The target was the CdiI immunity protein domain-containing protein from Micromonosporaceae.

Target sequence: MTDIGSSGLPESLRARIAERSALSPIDKVRALLHGYVHDADSFDEVREELRDTAETSTLFLEQYLVALETILSEPQPEGTLLRLVAGDGNRGLDDPTDASAAAYLRRLLETLRSVIASAKG

Starting nanobody, numbered sequentially along the chain: QVQLQESGGGLVQAGGSLRLSCAASGRTFYIEFMGWFRQAPGKEREFVATVNLKDGSIVYADFVKGRFTLSRDNAKNMVYLQMNSLKPEDTAVYYCGAFEFSDDSSVPIPRLYWGQGTQVTVSS

Structure prediction before any mutation:
Amino acid sequence: MTDIGSSGLPESLRARIAERSALSPIDKVRALLHGYVHDADSFDEVREELRDTAETSTLFLEQYLVALETILSEPQPEGTLLRLVAGDGNRGLDDPTDASAAAYLRRLLETLRSVIASAKG
Amino acid sequence: QVQLQESGGGLVQAGGSLRLSCAASGRTFYIEFMGWFRQAPGKEREFVATVNLKDGSIVYADFVKGRFTLSRDNAKNMVYLQMNSLKPEDTAVYYCGAFEFSDDSSVPIPRLYWGQGTQVTVSS
């Protein structure tokens, strides 16, 4: 973490950061998909926007990385992953299944790992 | 989509003054806080002063002790830091920060923006 030091941030700013950090893993993944994927024209655009964000701050990207890891490592009700990618991500999948949605989310996960690692290198 | 540009740094003798400026441009509607932070070599970036843009309240770090004054020009999306009674321990790169937090679905991820920084060096 290189963006904000541990010295006292003002209480109202800390409260806003804490509020957004307390979202559930599923809601964090929804936020990621809405922010970077929903309106993107290509995956290259997704990668570039994530890279741009990581260059200014990795604070929330690191949290979204953990949220993706959590969602992908735990069983989800049938259709959950498909609804995330097709709905919140606005991605038409050739094979509309949870397996295809999981593959998309793993690609996003690896991209997020890469841009965070590069920003910290 | 927010760019921050700092200016006003430099070399000054202890006891002197500097005025830092930060201009925010781009999509600034969702910025909720702006402020100044500083970083000395080998140290973490630390809070100096922030203004809450929704209510106008200003908070200073304890070490400021009335020596620095944050002000703003809302019409131009500018914040300023008037630094008086400078000490050698104030030597650092000073960064303007802008903090975007919105529950509006059109800006779903909070973002933290930093400028490139401006060097302040206070000689004894």

Every structure and effect described here came from a computed prediction of the interface, and none was measured.

The first variant combined Phe99Trp and Phe101Trp in the binder's CDR3. Both phenylalanines lay against target Leu13, and Phe101 also reached target Arg16 and Ile17. Predicted affinity decreased relative to the starting design, which remained the incumbent. The binder could not be placed reliably, so there were no new contacts to inspect; the indoles may have been too bulky for this helical surface.

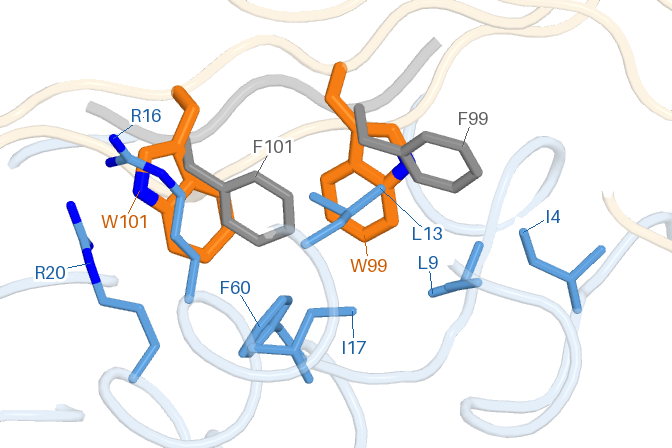
Phe99Trp and Phe101Trp near target Leu13, Arg16 and Ile17, with old side chains gray, new ones orange and target residues blue. Only one of the repeated predictions is pictured each time, with dashes for its possible hydrogen bonds; the description keeps to bonds found in a majority of the models.

Next came Asn52Ser in CDR2, with Phe101Asp and Leu112His in CDR3. Asn52 only grazed target Ser12, whereas Phe101 covered the patch around target Leu13, and Leu112 met target Ile4 and Phe60. The set was a predicted loss for binding. No dependable complex emerged, plausibly because a carboxylate at 101 would be costly to bury against nonpolar side chains.

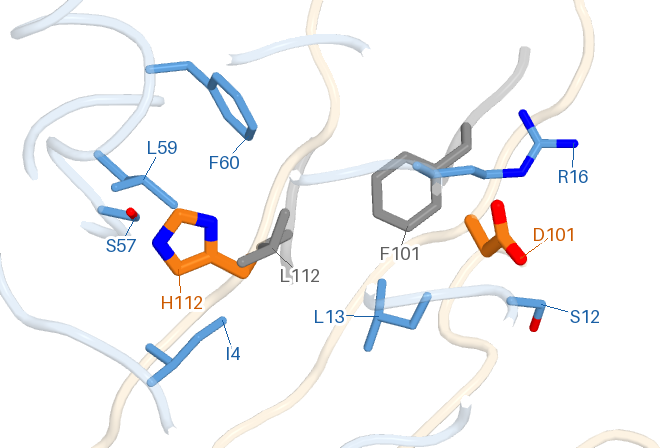
Phe101Asp and Leu112His with target Ile4, Leu13, Arg16 and Phe60.

Pro110Ser changed a single CDR3 residue, whose ring had rested on target Arg20 and Phe60. Modelled binding was better than that of the incumbent, and the substitution was carried forward. Serine kept both neighbors and added a hydrogen bond to Arg20, suggesting that a small polar group suited this spot. The loop also resettled: binder Phe101 reached target Arg20, and binder Val107 met target Arg30 and Ala31, while binder Ile109 left target Ala31 and Tyr36.

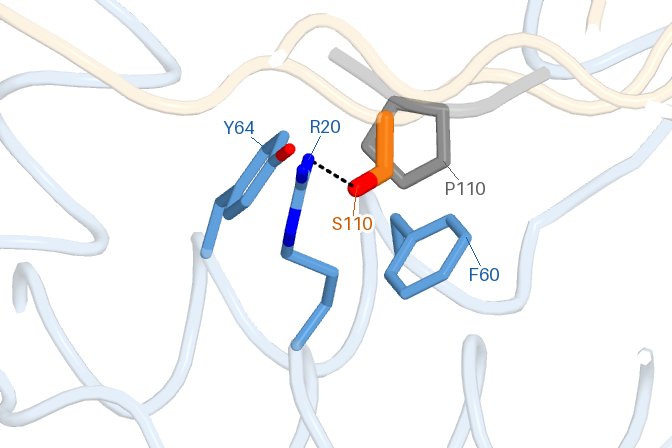
Pro110Ser beside target Arg20, Phe60 and Tyr64.

Ser110Arg and Arg111Lys replaced that serine and the adjacent arginine, which had hydrogen-bonded to the backbone of target Gly35 and leaned on target Tyr36. Our model estimated that the pair greatly diminished binding. It gave no trustworthy arrangement, but a long cation beside target Arg20 would probably be repelled, and lysine might not reproduce the guanidinium's interactions.

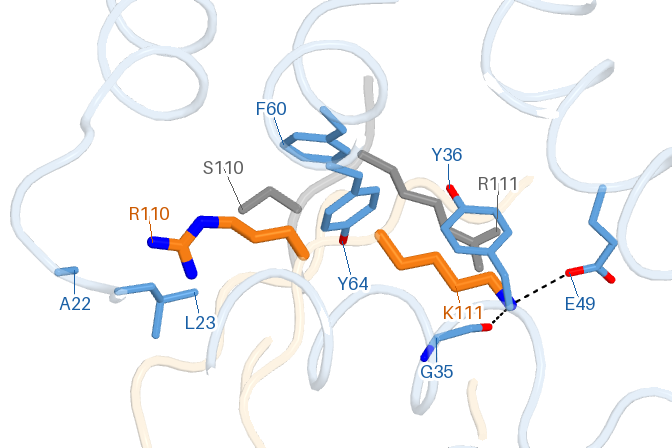
Ser110Arg and Arg111Lys with target Gly35, Tyr36, Glu49 and Phe60.

Phe99Tyr was paired with Val107Glu in CDR3. The phenylalanine had touched target Leu13, and the valine target Arg30, Ala31 and His34. The computed binding call was essentially no change, so the incumbent stayed. Tyr99 contacted target Leu13 and Ile17, Glu107 retained only His34, and binder Arg27 gained a salt bridge to target Asp39. Either both substitutions were tolerated or their effects cancelled.

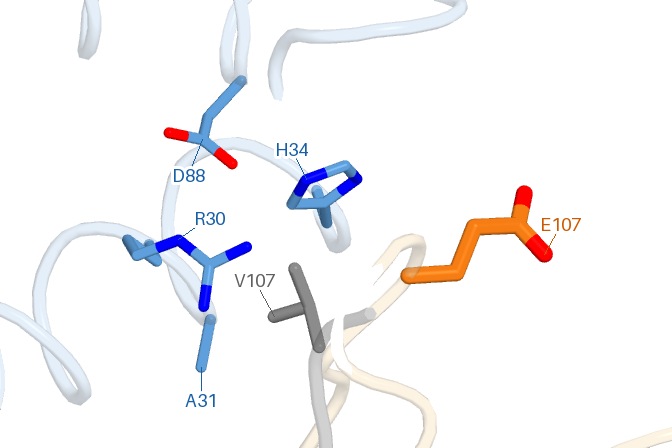
Val107Glu near target Arg30, Ala31 and His34.

Phe101Tyr and Ser110Arg altered the ring lying across target Leu13, Arg16, Ile17 and Arg20, and the serine bonded to that same Arg20. Predicted affinity fell steeply against the incumbent. With no credible docking, the cause was uncertain, although a second large drop involving Arg110 strengthened the suspicion that positive charge was unwelcome there.

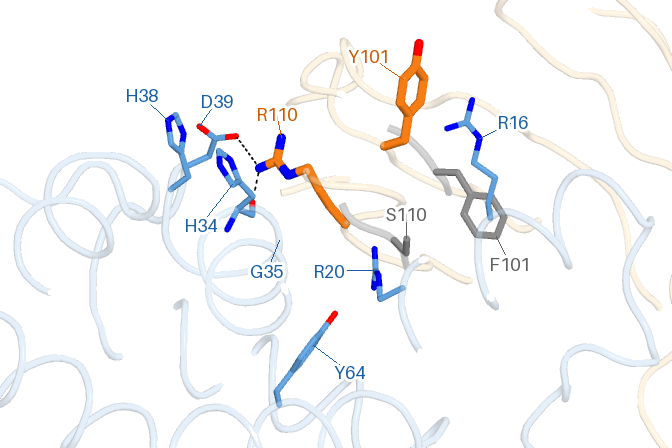
Phe101Tyr and Ser110Arg with target Arg16, Arg20 and Tyr64.

Ser110Leu, on its own, exchanged the hydroxyl bonded to target Arg20 for a branched hydrocarbon. It was a loss for modelled binding. Leucine still lay against target Arg20 and Phe60, and its backbone bonded to target Tyr64, but the hydrogen bond to Arg20 was gone, as was one between binder Trp114 and target Asp3. Extra nonpolar bulk apparently could not replace a polar partner for the arginine.

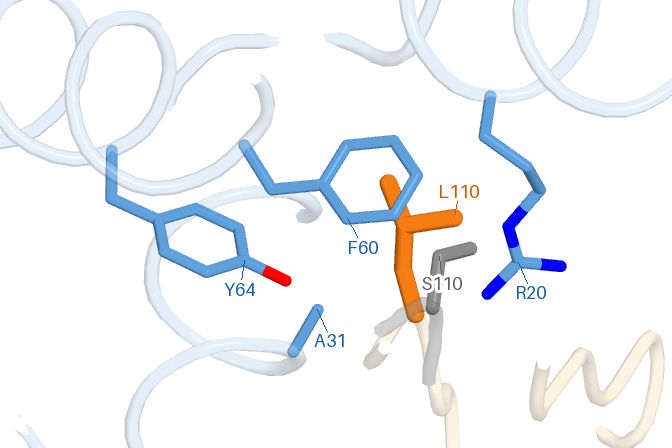
Ser110Leu among target Arg20, Ala31, Phe60 and Tyr64.

Glu32Pro and Ser102Pro put prolines into CDR1 and CDR3. Glu32 had formed a salt bridge with target Arg16, and the Ser102 backbone a hydrogen bond with target Arg20. Expected binding was far worse than the incumbent's. Pro102 preserved the backbone bond, but Pro32 scarcely reached Arg16, and binder Asp103 lost its salt bridge to Arg20. Depriving these target arginines of acidic partners was a likely cause, perhaps compounded by backbone strain.

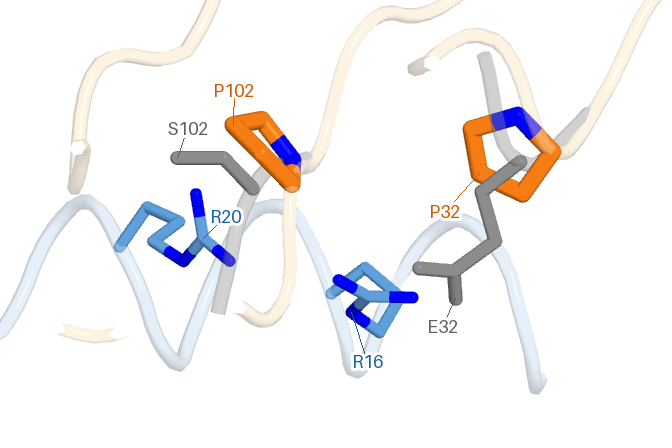
Glu32Pro and Ser102Pro beside target Arg16 and Arg20.

Phe101Val and Ser110Gly trimmed the ring spanning target Leu13 to Arg20 and removed the hydroxyl bonded to Arg20. The model estimated that this weakened binding. Val101 reached target Arg16 and Arg20 but no longer Leu13 or Ile17, and Gly110 offered only a backbone bond to target Tyr64. Binder Phe99 picked up target Ile17 and Phe60, seemingly too little to compensate.

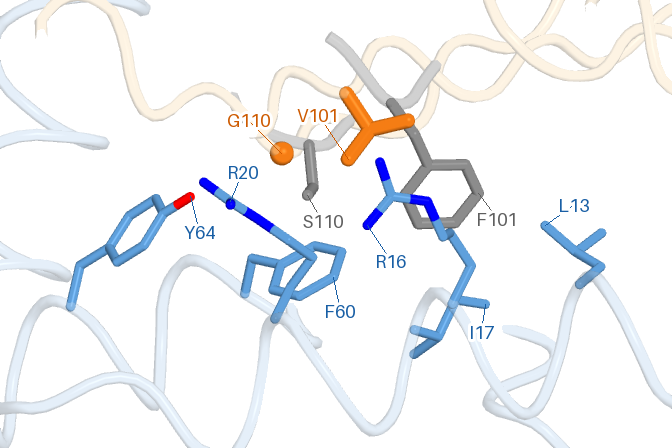
Phe101Val and Ser110Gly with target Leu13, Ile17, Arg20 and Tyr64.

Phe101Arg and Asp103Asn replaced the same ring and the CDR3 aspartate that bridged target Arg16 and Arg20. The predicted call was a heavy loss for binding. No well-defined complex resulted, but adding a cation and removing an anion beside those arginines probably turned attraction into repulsion.

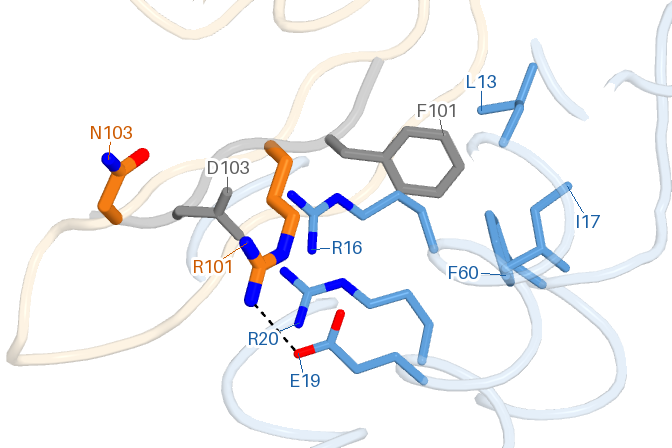
Phe101Arg and Asp103Asn near target Arg16, Glu19 and Arg20.

Ser105Pro, Ser106Asp and Leu112Pro came together in CDR3. Ser105 had no stable partner, Ser106 brushed target Arg30, and Leu112 sat against target Ile4, Leu59 and Phe60. Computed affinity increased, and all three entered the incumbent. The backbones of Pro105 and Asp106 bonded to target Arg30 and His34, respectively, while Pro112 settled on target Thr53. Binder Arg27 also paired with target Asp39, and binder Phe101 reached target Phe60. The prolines may have steadied a favorable loop shape, though no substitution could be credited individually.

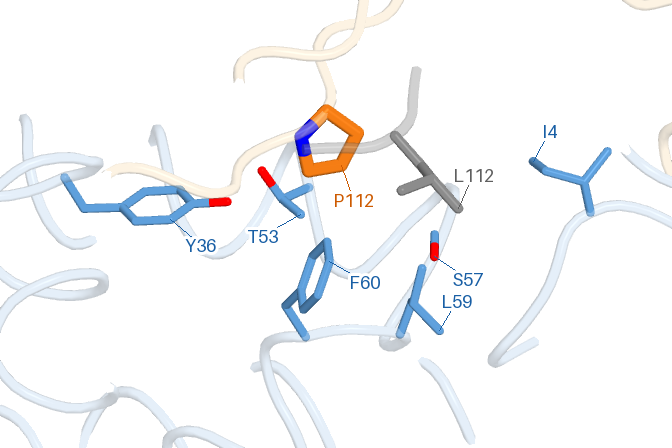
Leu112Pro with target Ile4, Thr53, Leu59 and Phe60.

Pro108Glu and Ser110Tyr followed in the same loop. Pro108 had rested on target Arg30 and His34, while Ser110 engaged target Arg20, Phe60 and, through its backbone, Tyr64. The pair was a predicted loss for binding. Glu108 formed a salt bridge to target Arg20 but came close to target Asp27; Tyr110 reached target Ile17 but gave up the hydrogen bond to Arg20. Repulsion between the acids, a looser loop or the missing bond could have outweighed the additions.

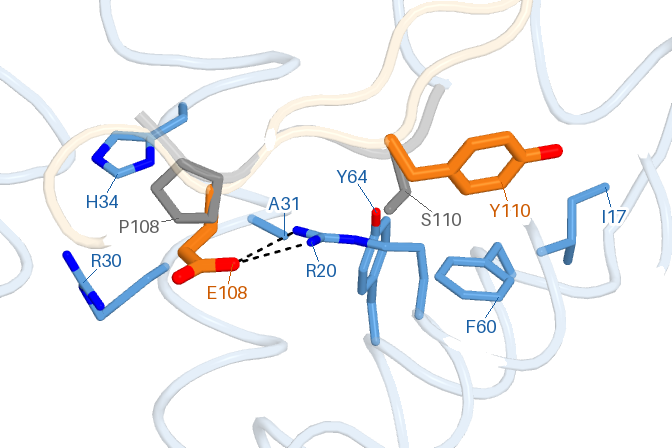
Pro108Glu and Ser110Tyr among target Ile17, Arg20, Arg30 and His34.

Pro108Gly, Ile109Val and Ser110Ile rewrote a continuous stretch. Pro108 and Ile109 had both touched target His34, and the Ile109 backbone and Ser110 hydroxyl bonded to target Arg20. Modelled binding was much poorer than the incumbent's. The binder's position was left unresolved; added flexibility and the loss of the hydroxyl were both reasonable suspects.

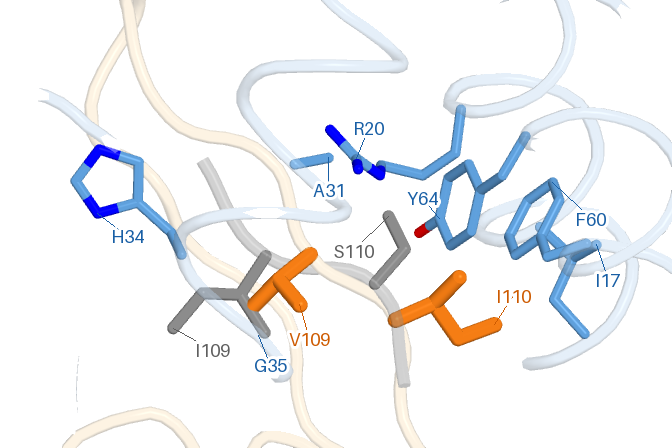
Ile109Val and Ser110Ile with target Arg20, His34, Phe60 and Tyr64.

Asn52Thr accompanied Arg111Tyr. Asn52 made only glancing contact with target Ser12, but Arg111 held the target's Gly35 backbone, lay against Tyr36 and formed a salt bridge with Glu49. Our model estimated that binding diminished sharply. Thr52 stayed peripheral, while Tyr111 lost all of the arginine's partners and merely skimmed target Phe60. The bridge from binder Arg27 to target Asp39 also disappeared. Position 111 therefore looked the likelier cause.

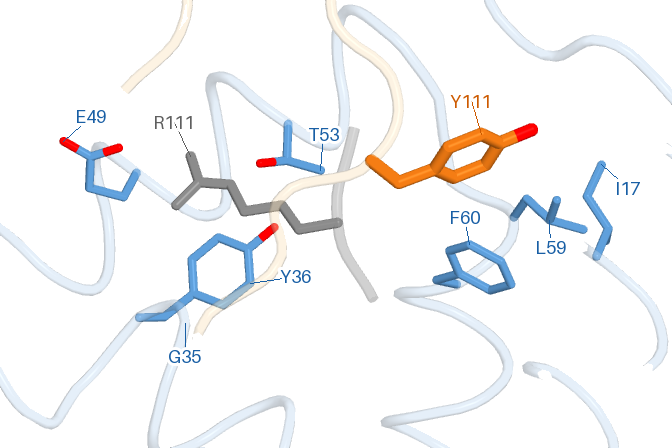
Arg111Tyr with target Gly35, Tyr36, Glu49 and Phe60.

Arg27His in CDR1 and Asp103Phe in CDR3 each replaced a charged residue, the former paired with target Asp39 and the latter with target Arg16 and Arg20. The computed call was a loss for binding. His27 found no lasting partner and Phe103 hardly met Arg20. The missing salt bridges presumably cost more than was saved by removing an acid near target Glu19.

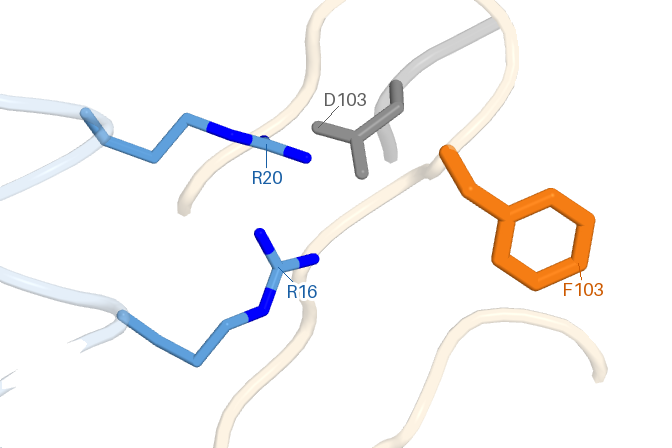
Asp103Phe beside target Arg16 and Arg20.

Asp106Ser and Ser110Thr changed a residue whose backbone bonded to target His34 and the serine bonded to target Arg20. Predicted affinity decreased relative to the incumbent. Thr110 reproduced the serine's interactions, so the contacts showed no fault there. Ser106, however, nearly lost touch with His34, binder Val107 came away from it too, and binder Phe101 left target Phe60. Either substitution might have shifted the loop.

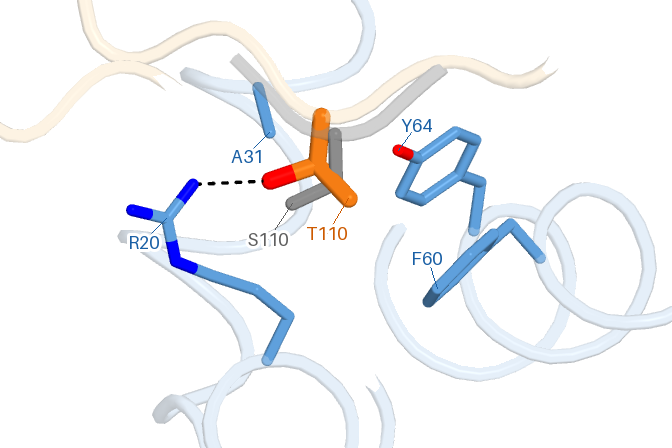
Ser110Thr among target Arg20, Ala31, Phe60 and Tyr64.

Phe99Tyr returned, this time with Ser110Asp. Phe99 had touched target Leu13, and Ser110 target Arg20, Phe60 and Tyr64. The pair was a predicted gain for binding, and both were kept. Tyr99 remained on Leu13, while Asp110 preserved the serine's neighbors and turned its hydrogen bond with Arg20 into a salt bridge. That charge pairing was the more obvious explanation, although a contribution from the tyrosine could not be excluded.

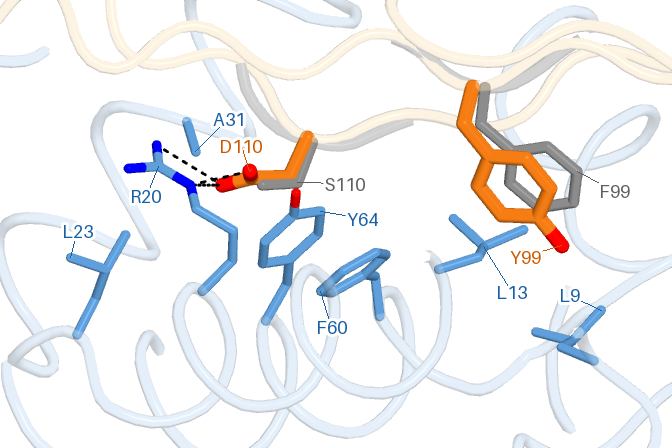
Phe99Tyr and Ser110Asp with target Leu13, Arg20, Phe60 and Tyr64.

Phe33Ile in CDR1 was combined with Val107Thr in CDR3. Phe33 had lain across target Ser12, Leu13 and Arg16, and Val107 against target His34. Modelled binding was better than the incumbent's, and both substitutions were retained. Ile33 touched only Leu13, and Thr107 stayed on His34, so the local contacts did not explain the gain. Elsewhere, binder framework Phe47 gained a backbone-to-backbone hydrogen bond with target Gly8 and contact with target Leu9, and the binder's Asp106 backbone bonded to target Arg30. The smaller residue at 33 may have let the surfaces seat more closely.

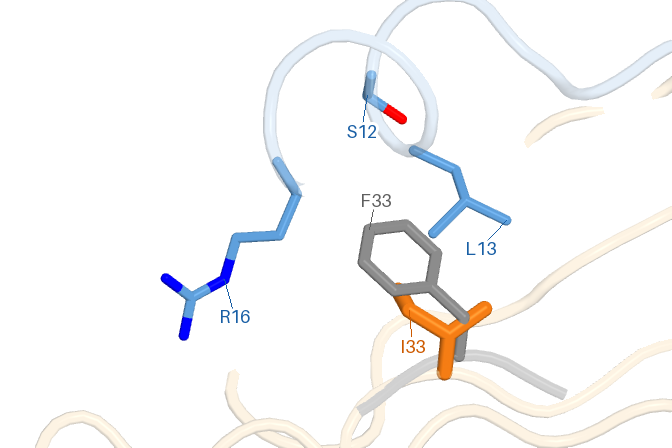
Phe33Ile beside target Ser12, Leu13 and Arg16.

That variant was the best overall, with predicted binding far better than at the start and a confidently modelled interface. It carried Phe33Ile, Phe99Tyr, Ser105Pro, Ser106Asp, Val107Thr, Pro110Asp (by way of serine) and Leu112Pro.

Final sequence: QVQLQESGGGLVQAGGSLRLSCAASGRTFYIEIMGWFRQAPGKEREFVATVNLKDGSIVYADFVKGRFTLSRDNAKNMVYLQMNSLKPEDTAVYYCGAYEFSDDPDTPIDRPYWGQGTQVTVSS

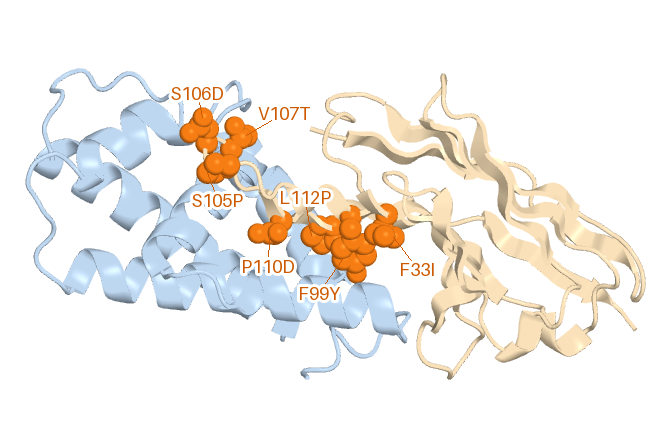
The whole final complex, with the target pale blue, the binder pale orange and side chains that differ from the start as orange spheres.

The predictions favored a binder that covered the target's nonpolar helical patch while supplying acids to the arginines beside it. That meant phenylalanine at binder position 101, against target Leu13, Ile17 and Phe60, supported by tyrosine or phenylalanine at 99 and isoleucine at 33. Around these, binder Glu32, Asp103 and Asp110 engaged target Arg16 and Arg20. Position 110 did best with a small polar side chain, aspartate or serine.

The favored CDR3 also had prolines at 105, 108 and 112, and backbone bonds from Pro105 and Asp106 to the target's Arg30 and His34 region. Positive charge belonged at binder 111 and 27, facing target Glu49 and Asp39, while binder framework Phe37 and Phe47 covered the target loop from Gly8 to Pro10.

The predictions disfavored arginine at binder 101 or 110, large nonpolar residues at 110, and removal of the charges at 27, 32, 103 or 111. Every variant that replaced binder Phe101 or Pro108 also fared worse. Because most substitutions arrived in combination, these preferences were firmest at position 110, the only one changed in isolation.